# Side-chain changes in a minibinder against the head-to-tail stopper

The target is the head-to-tail stopper.

Target sequence: MLPSFMAQPQTRKRYPLVSDHGSEVRDWAADPDEATFYGSVQPGTGTEDVVNRNGREIVKTVWAQPDSDVHDDDVVALPEGDFLVNGEPERWDTGVLDHMVIHLSRWEG

Starting minibinder: SYKKELERKVAAIEKQVNKLDVEKAFDIAKDFLKFQKDNDVINLDLIKKVYKLLQEQKKNLKNPSQRDLDEISFMVMFFGELIKEIEAQ

Co-folded model of the target and the binder:
Amino acid sequence: MLPSFMAQPQTRKRYPLVSDHGSEVRDWAADPDEATFYGSVQPGTGTEDVVNRNGREIVKTVWAQPDSDVHDDDVVALPEGDFLVNGEPERWDTGVLDHMVIHLSRWEG
Amino acid sequence: SYKKELERKVAAIEKQVNKLDVEKAFDIAKDFLKFQKDNDVINLDLIKKVYKLLQEQKKNLKNPSQRDLDEISFMVMFFGELIKEIEAQ
């Protein structure tokens, strides 16, 4: 029997892509698409706060179901506020304990 | 016996923990859990032993890569939650 700690509902916001000089970029001023995924939000390890911080408060890690629809540039809405997904989430699909690792950074929108 | 096979897997995990090889310890820990799932056996005492080994590994890592830190942190949390759920049954 596997633990159910990754069964907590979480909210993912995905902002639309728009064209900007021949490249696609996120339109952060638009209304995002929202979807639910399931995972456990944990405090960050601390090292990313030090290296990547320009006055930002907390880096967090989410252990999510391996098939969660979360990608780079998505936003995770938490009670503390919105956090930007930092890098493409890594899927661990080795057959047992499959999960997805989502790293969150502070979002200065 | 299932118990002796599980004990062999725990010894293999301990060896990799002592070498501070996070990836190999993780691989064997997954195999350890898969064996219990596939054979419909649960050995709480050995699960607790692996939990302590993984906690020790995390404590002893120095300047781990982000991948190693993610991997060991997940495994420690997973085993801790697994023990809580087994004991609550």

All structures and effects described here come from computation, and none has been measured experimentally.

## 1. F78Y

The F78Y mutant is predicted to bind about as tightly as its parent, the starting design. On binder helix 4, F78 lies against the target's L2, P3, F5 and L97. Tyrosine adds a hydrogen bond to the backbone of target M1 but gives up F5, which looks like an even exchange. F78 stays.

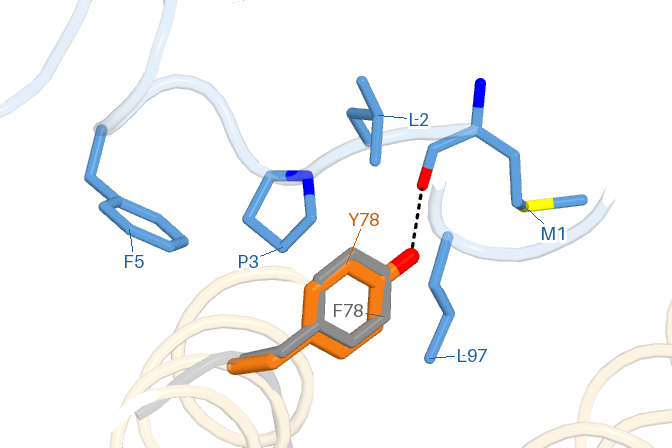
F78Y beside target M1, L2, P3, F5 and L97, with the old side chain in gray, the new one in orange and the target residues in blue. Here and below, any dashes link polar atoms that lie close in one sampled model; a bond that most other predictions lack is treated as absent in the text.

## 2. K30D

With K30D, predicted affinity rises sharply. The lysine, on binder helix 2, hydrogen-bonds to target T94 and rests against V96 and L97. Aspartate instead bonds to the backbone of V96 and L97, while binder F26 gains contact with target L97, and binder L33 with target V96. A short carboxylate is a good acceptor for backbone NH groups, and it probably seats the helix more snugly against this stretch. The mutant becomes the parent.

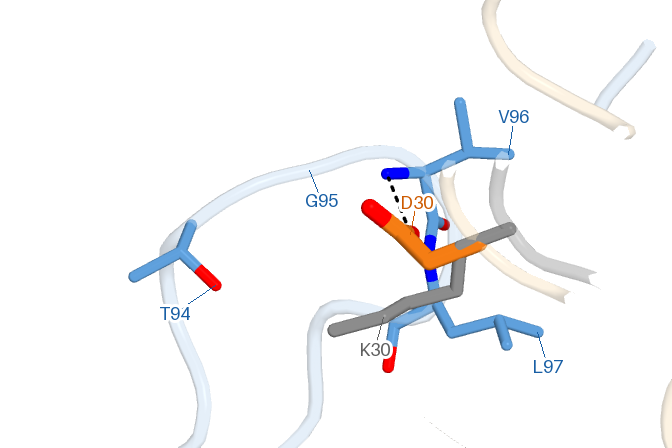
K30D with target T94, G95, V96 and L97.

## 3. F78Y

Repeated on the D30 parent, F78Y leaves computed binding essentially unchanged. This time the tyrosine keeps target P3, F5 and L97, loses L2 and makes no hydrogen bond to M1. The ring seems to do the useful work in both backgrounds, since the hydroxyl finds no consistent partner. Phenylalanine is retained.

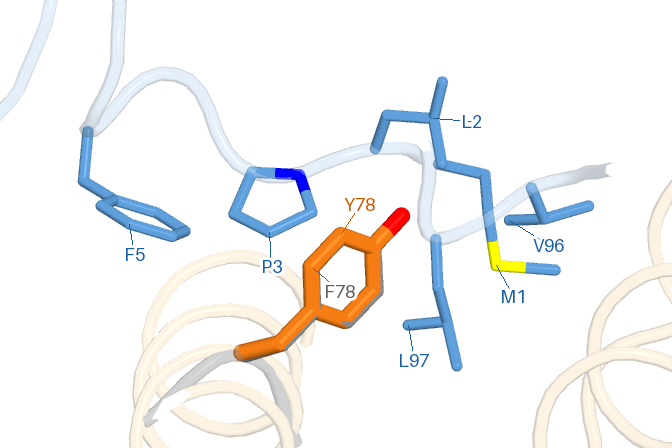
F78Y among target M1, L2, P3, F5, V96 and L97.

## 4. F26H

The F26H mutant is predicted to bind more weakly. In the parent, F26 on helix 2 contacts target L97 and H99, whereas histidine reaches only L97. Binder D30 picks up a hydrogen bond to the backbone of target G95, which does not make up the difference. A smaller, more polar ring probably covers this patch less well, and the change is dropped.

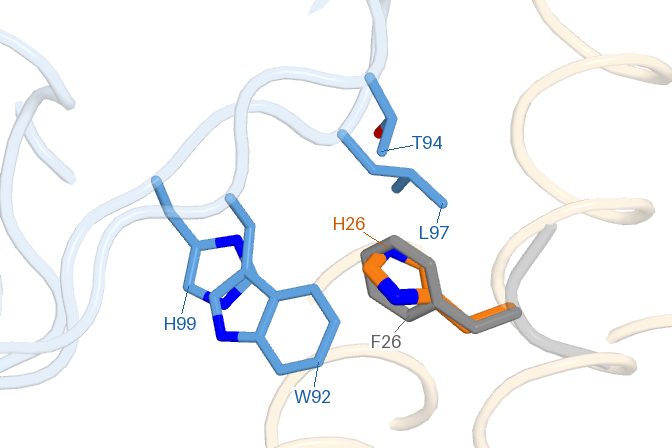
F26H near target W92, T94, L97 and H99.

## 5. M77W

M77W makes little difference to predicted affinity. The methionine on helix 4 touches target F5 and W63, and tryptophan extends that footprint to M6, S40 and Q42. Other contacts shift both ways: binder D70 gains a hydrogen bond to target T45, for instance, while binder F74 loses target F5. The broader coverage brings no clear benefit here, so the parent keeps M77.

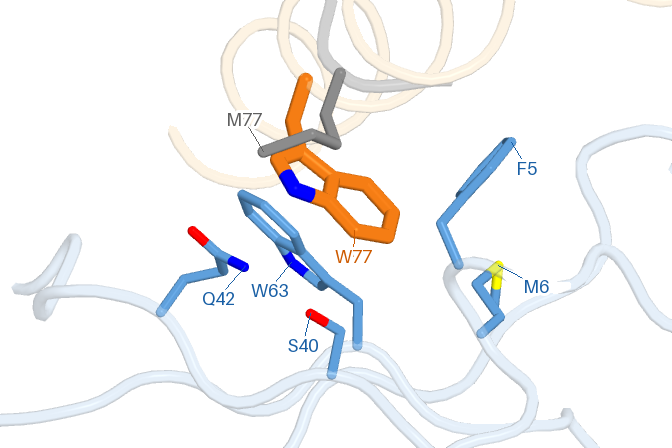
M77W with target F5, M6, S40, Q42 and W63.

## 6. E71L

Computed binding goes up with E71L. Both side chains reach from helix 4 to target W92, but leucine offers the indole a nonpolar surface and presumably avoids the cost of partly burying a charge. Binder F26 also comes into contact with W92, and binder D70 gains a hydrogen bond to target T45. The change is carried forward alongside K30D.

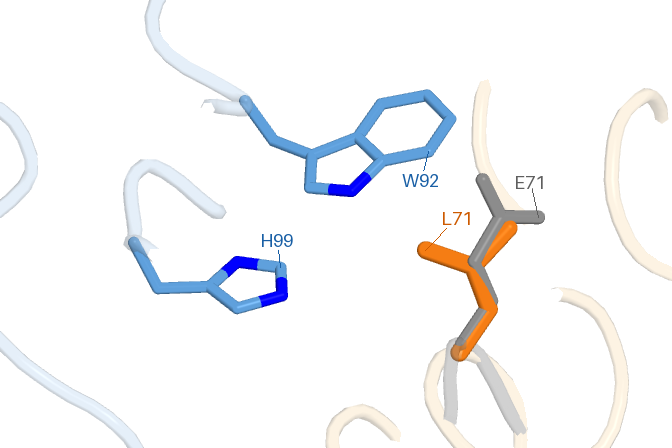
E71L beside target W92 and H99.

## 7. D30I and L33A

Together, D30I and L33A make predicted affinity fall steeply. Isoleucine still touches target V96 and L97, but its side chain cannot make the aspartate's hydrogen bonds to their backbone. A turn along helix 2, alanine loses the leucine's contacts with those same residues, and binder F26 leaves target W92, L97 and H99 for T94. Either change could account for much of the loss, and neither is kept.

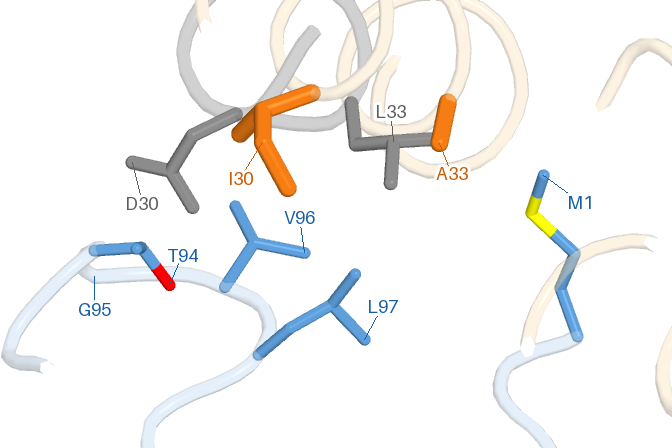
D30I and L33A with target M1, T94, G95, V96 and L97.

## 8. L71D

With L71D, the binder is predicted to bind more weakly. Leucine sits against target W92, which the aspartate only grazes, and the hydrogen bond from binder D70 to target T45 disappears. Both acidic residues have now fared worse than leucine at position 71, suggesting that W92 prefers a hydrophobic neighbor. L71 stays.

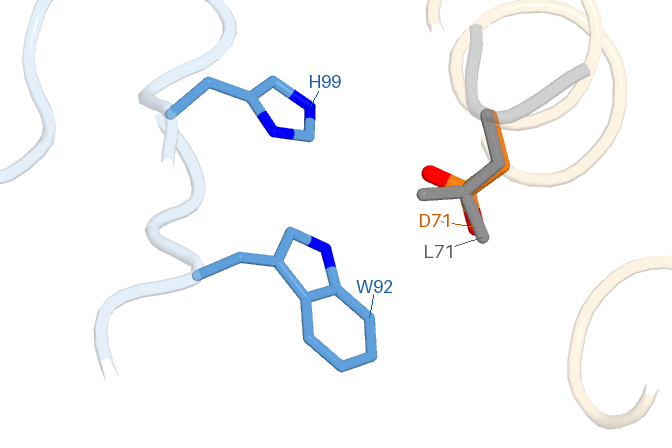
L71D next to target W92 and H99.

## 9. D70L

Computed binding goes down with D70L. The aspartate on helix 4 hydrogen-bonds to target T45 and H103 and touches V101, while leucine makes only glancing contacts there. The salt bridge from binder R67 to target E90 is lost as well. Although adjacent to L71, this position faces polar partners that a hydrocarbon side chain cannot satisfy, which probably explains the result. The parent keeps D70.

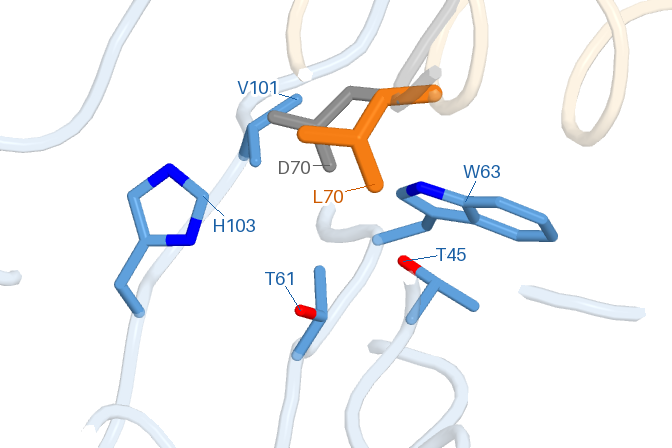
D70L among target T45, T61, W63, V101 and H103.

## 10. L82Y

Predicted affinity holds roughly steady with L82Y. Late in helix 4, leucine only brushes target M1 and P3, and tyrosine makes fuller contact with L2 and P3. However, binder F78 loses target L2, and binder L69 and D70 both lose target T45. The gains and losses may simply cancel, and the change is not adopted.

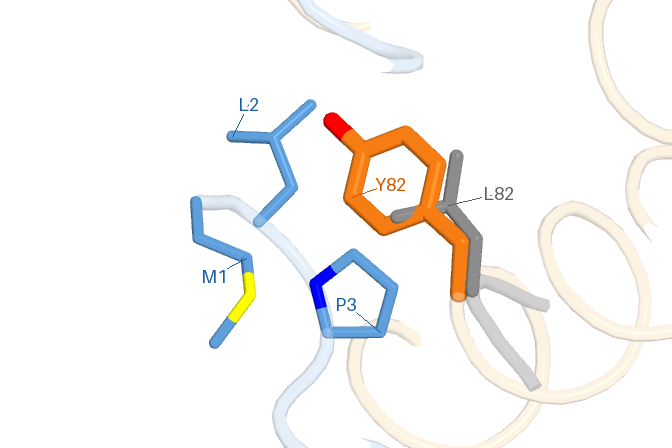
L82Y near target M1, L2 and P3.

## 11. L71F

The L71F mutant is predicted to bind much like the parent. Phenylalanine takes over the leucine's contact with target W92, consistent with a preference for nonpolar side chains here. Its extra bulk buys nothing, perhaps because binder F26 loses W92 and binder L69 and D70 lose target T45. Leucine remains.

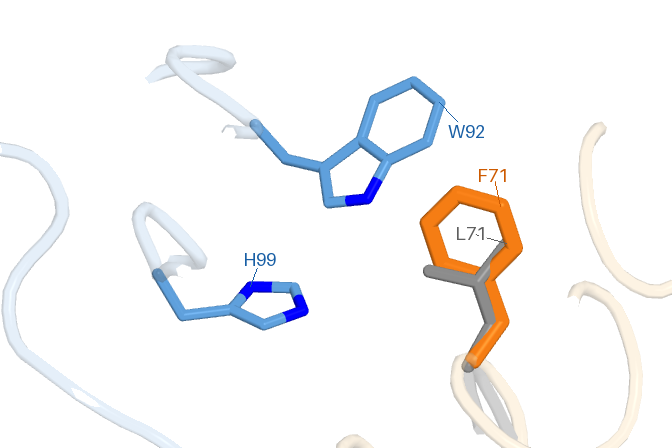
L71F with target W92 and H99.

## 12. E85N

E85N has no appreciable effect on computed binding. Near the end of helix 4, glutamate touches target P3 and hydrogen-bonds to both the side chain and backbone of S4. Asparagine loses those bonds and merely skims M1, L2 and P3. Hydrogen bonds at the rim of an interface compete with water, which may be why these appear dispensable. The parent is unchanged.

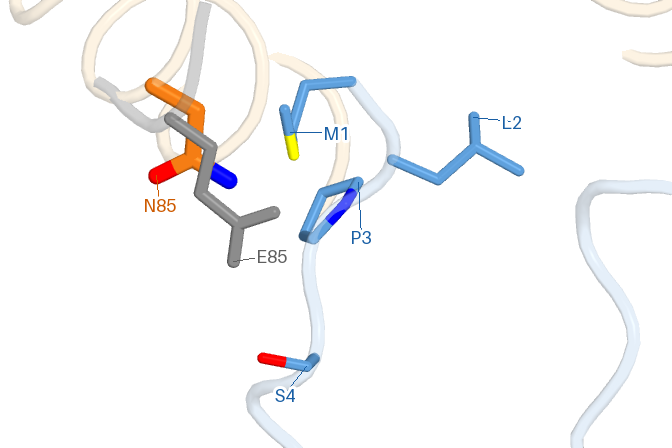
E85N beside target M1, L2, P3 and S4.

## 13. L69P and F74R

The mutant carrying L69P and F74R is predicted to bind far more weakly. In the parent, L69 touches target T45, and F74 nestles among target F5, M6, W63, L97 and H99. The mutant cannot be placed reliably on the target, so its contacts are unknown. Proline may distort helix 4, and arginine would bring a charge into a largely hydrophobic site, but their effects cannot be separated. Both are discarded.

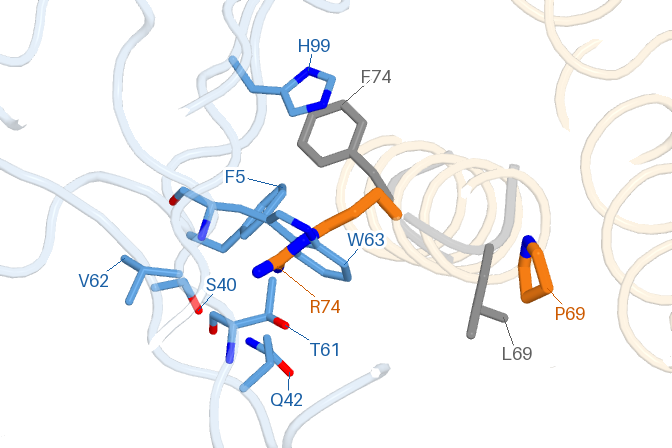
L69P and F74R, with the mutant superimposed on the parent's pose, near target F5, S40, Q42, T61, V62, W63 and H99.

## 14. D70Q

Predicted affinity falls with D70Q. Glutamine hydrogen-bonds to target W63 and still touches H103, but the aspartate's bonds to T45 and H103 are gone. As with D70L, binder Q66 loses target H103 and binder R67 loses its salt bridge to target E90. Polarity alone seems insufficient, and the aspartate's short reach, its charge or both probably matter. D70 stays.

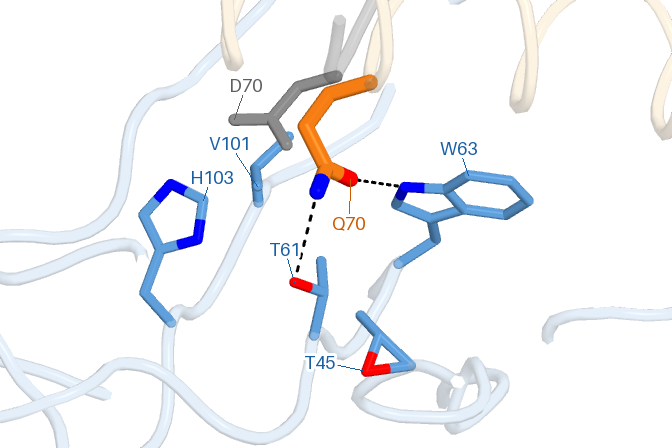
D70Q with target T45, T61, W63, V101 and H103.

## 15. E23L and M77W

The mutant combining E23L and M77W is predicted to bind more tightly. On helix 2, E23 hardly reaches target W92, whereas leucine settles against it. W77 again adds target M6, S40 and Q42 to the methionine's contacts with F5 and W63. Binder Q66 and L69 also engage target T47, though binder R67 loses its salt bridge.

M77W alone was neutral, which hints at a contribution from L23. That comparison used an earlier parent, however, and E23L is not tested alone, so the gain belongs to the pair. Both changes enter the parent.

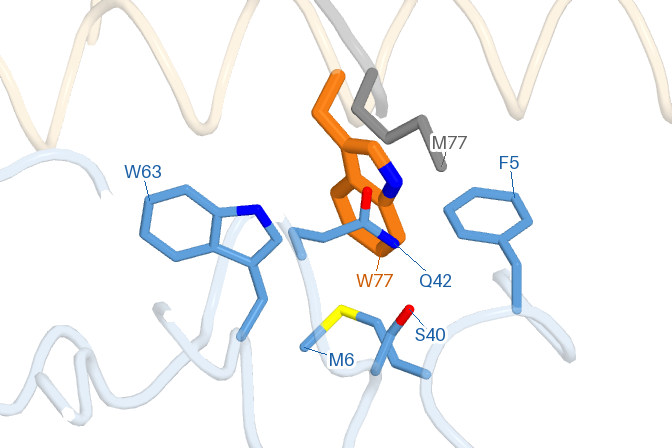
M77W among target F5, M6, S40, Q42 and W63.

## 16. L71F

On the parent carrying L23 and W77, L71F sends computed binding down. Phenylalanine keeps the contact with target W92, but binder L23 and F26 both lose theirs, and the return of binder R67's salt bridge does not compensate. The same change was tolerated in mutant 11. With L23 now sharing W92, there is probably less room for a large ring, and L71 is kept.

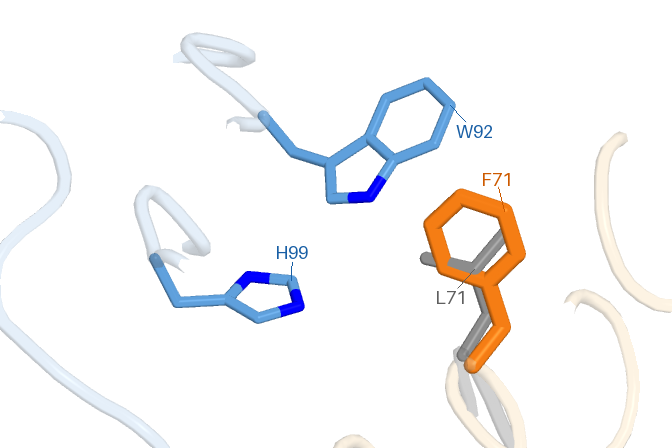
L71F alongside target W92 and H99.

## 17. F74I and L82Y

Predicted affinity falls a long way with F74I and L82Y. Isoleucine retains target W63 and H99 but misses M6 and L97, which the phenylalanine reached. Position 82 makes only marginal contact before and after. Binder L23 and F26 also lose target W92, and F26 loses L97. L82Y was neutral in an earlier parent, so the missing ring at 74 is the likelier cause, although this mutant does not isolate it. Neither change is retained.

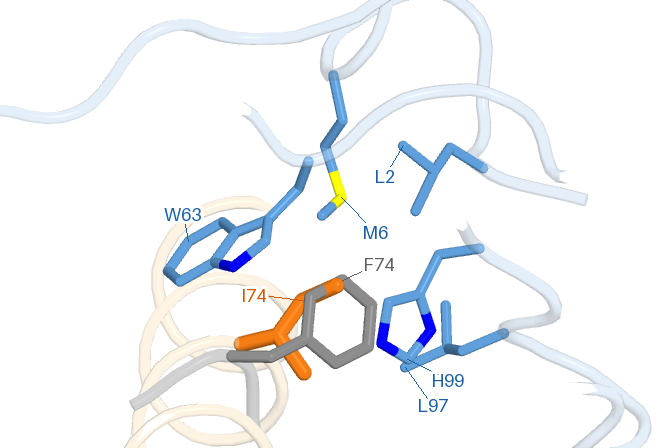
F74I with target L2, M6, W63, L97 and H99.

## 18. P64N

Computed binding stays about level with P64N. The proline, in the binder loop before helix 4, makes only slight contact with target T47, and asparagine finds no lasting partner. Nearby, binder Q66 gains a hydrogen bond to target T45 and loses some contact with T47. Position 64 appears too peripheral to matter much, and the proline stays.

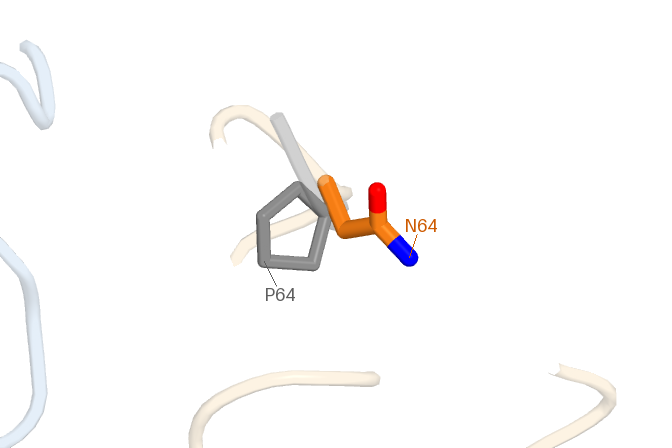
P64N, with no target residue near enough to be drawn.

## 19. P64I

The P64I mutant is predicted to bind about as well as the parent. Isoleucine exchanges the proline's faint contact with target T47 for equally faint ones with D49 and V50. Binder L69 gains target V50, while binder Q66 loses its hydrogen bonds to the backbone of target T45 and T47. Neither the polar nor the hydrophobic replacement helps at this position, so the parent stands.

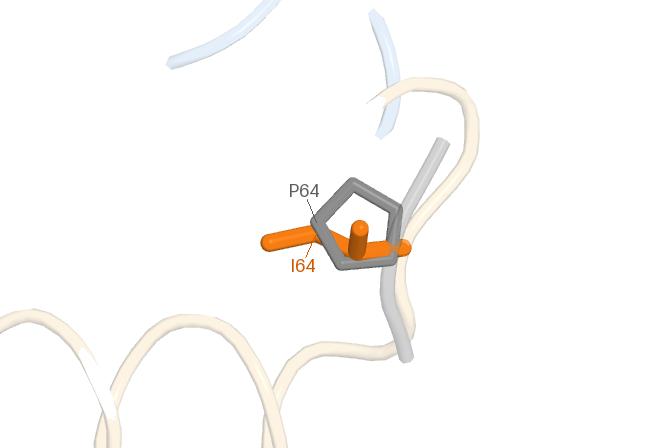
P64I, with no target residue within drawing range.

## The final design

The best design is mutant 15, which carries E23L, K30D, E71L and M77W. It is predicted to bind far more tightly than the starting minibinder, and its interface is modelled with confidence.

Final sequence: SYKKELERKVAAIEKQVNKLDVLKAFDIADDFLKFQKDNDVINLDLIKKVYKLLQEQKKNLKNPSQRDLDLISFMVWFFGELIKEIEAQ

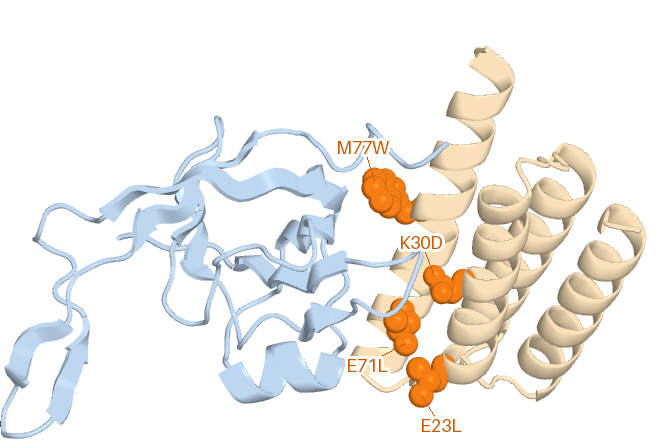
The whole final complex, with the target in pale blue, the binder in pale orange and the side chains changed by E23L, K30D, E71L and M77W as orange spheres.

## What this target wants from a binder

The predictions favor aspartate at binder positions 30 and 70, where it has specific hydrogen-bond partners. D30 engages the backbone of target V96 and L97, with binder L33 covering the same residues. D70 bonds to target T45 and H103, and neither leucine nor glutamine matches it.

Around target W92, they favor nonpolar binder side chains that fit together: leucine at 71, phenylalanine at 26 and leucine at 23, the last supported only in combination with W77. Along helix 4, the aromatic F74, W77 and F78 cover the target surface formed by P3, F5, M6, W63 and L97. Binder positions 64, 82 and 85 tolerate the single changes tried, as 78 tolerates tyrosine, without any predicted gain.

The predictions argue against an acid at 71, a phenylalanine there once L23 and W77 are present, and histidine at 26. The largest losses in computed binding come from paired changes that remove D30 with L33, or F74 with another helix 4 residue, so those side chains are best preserved and proline is best kept out of that helix.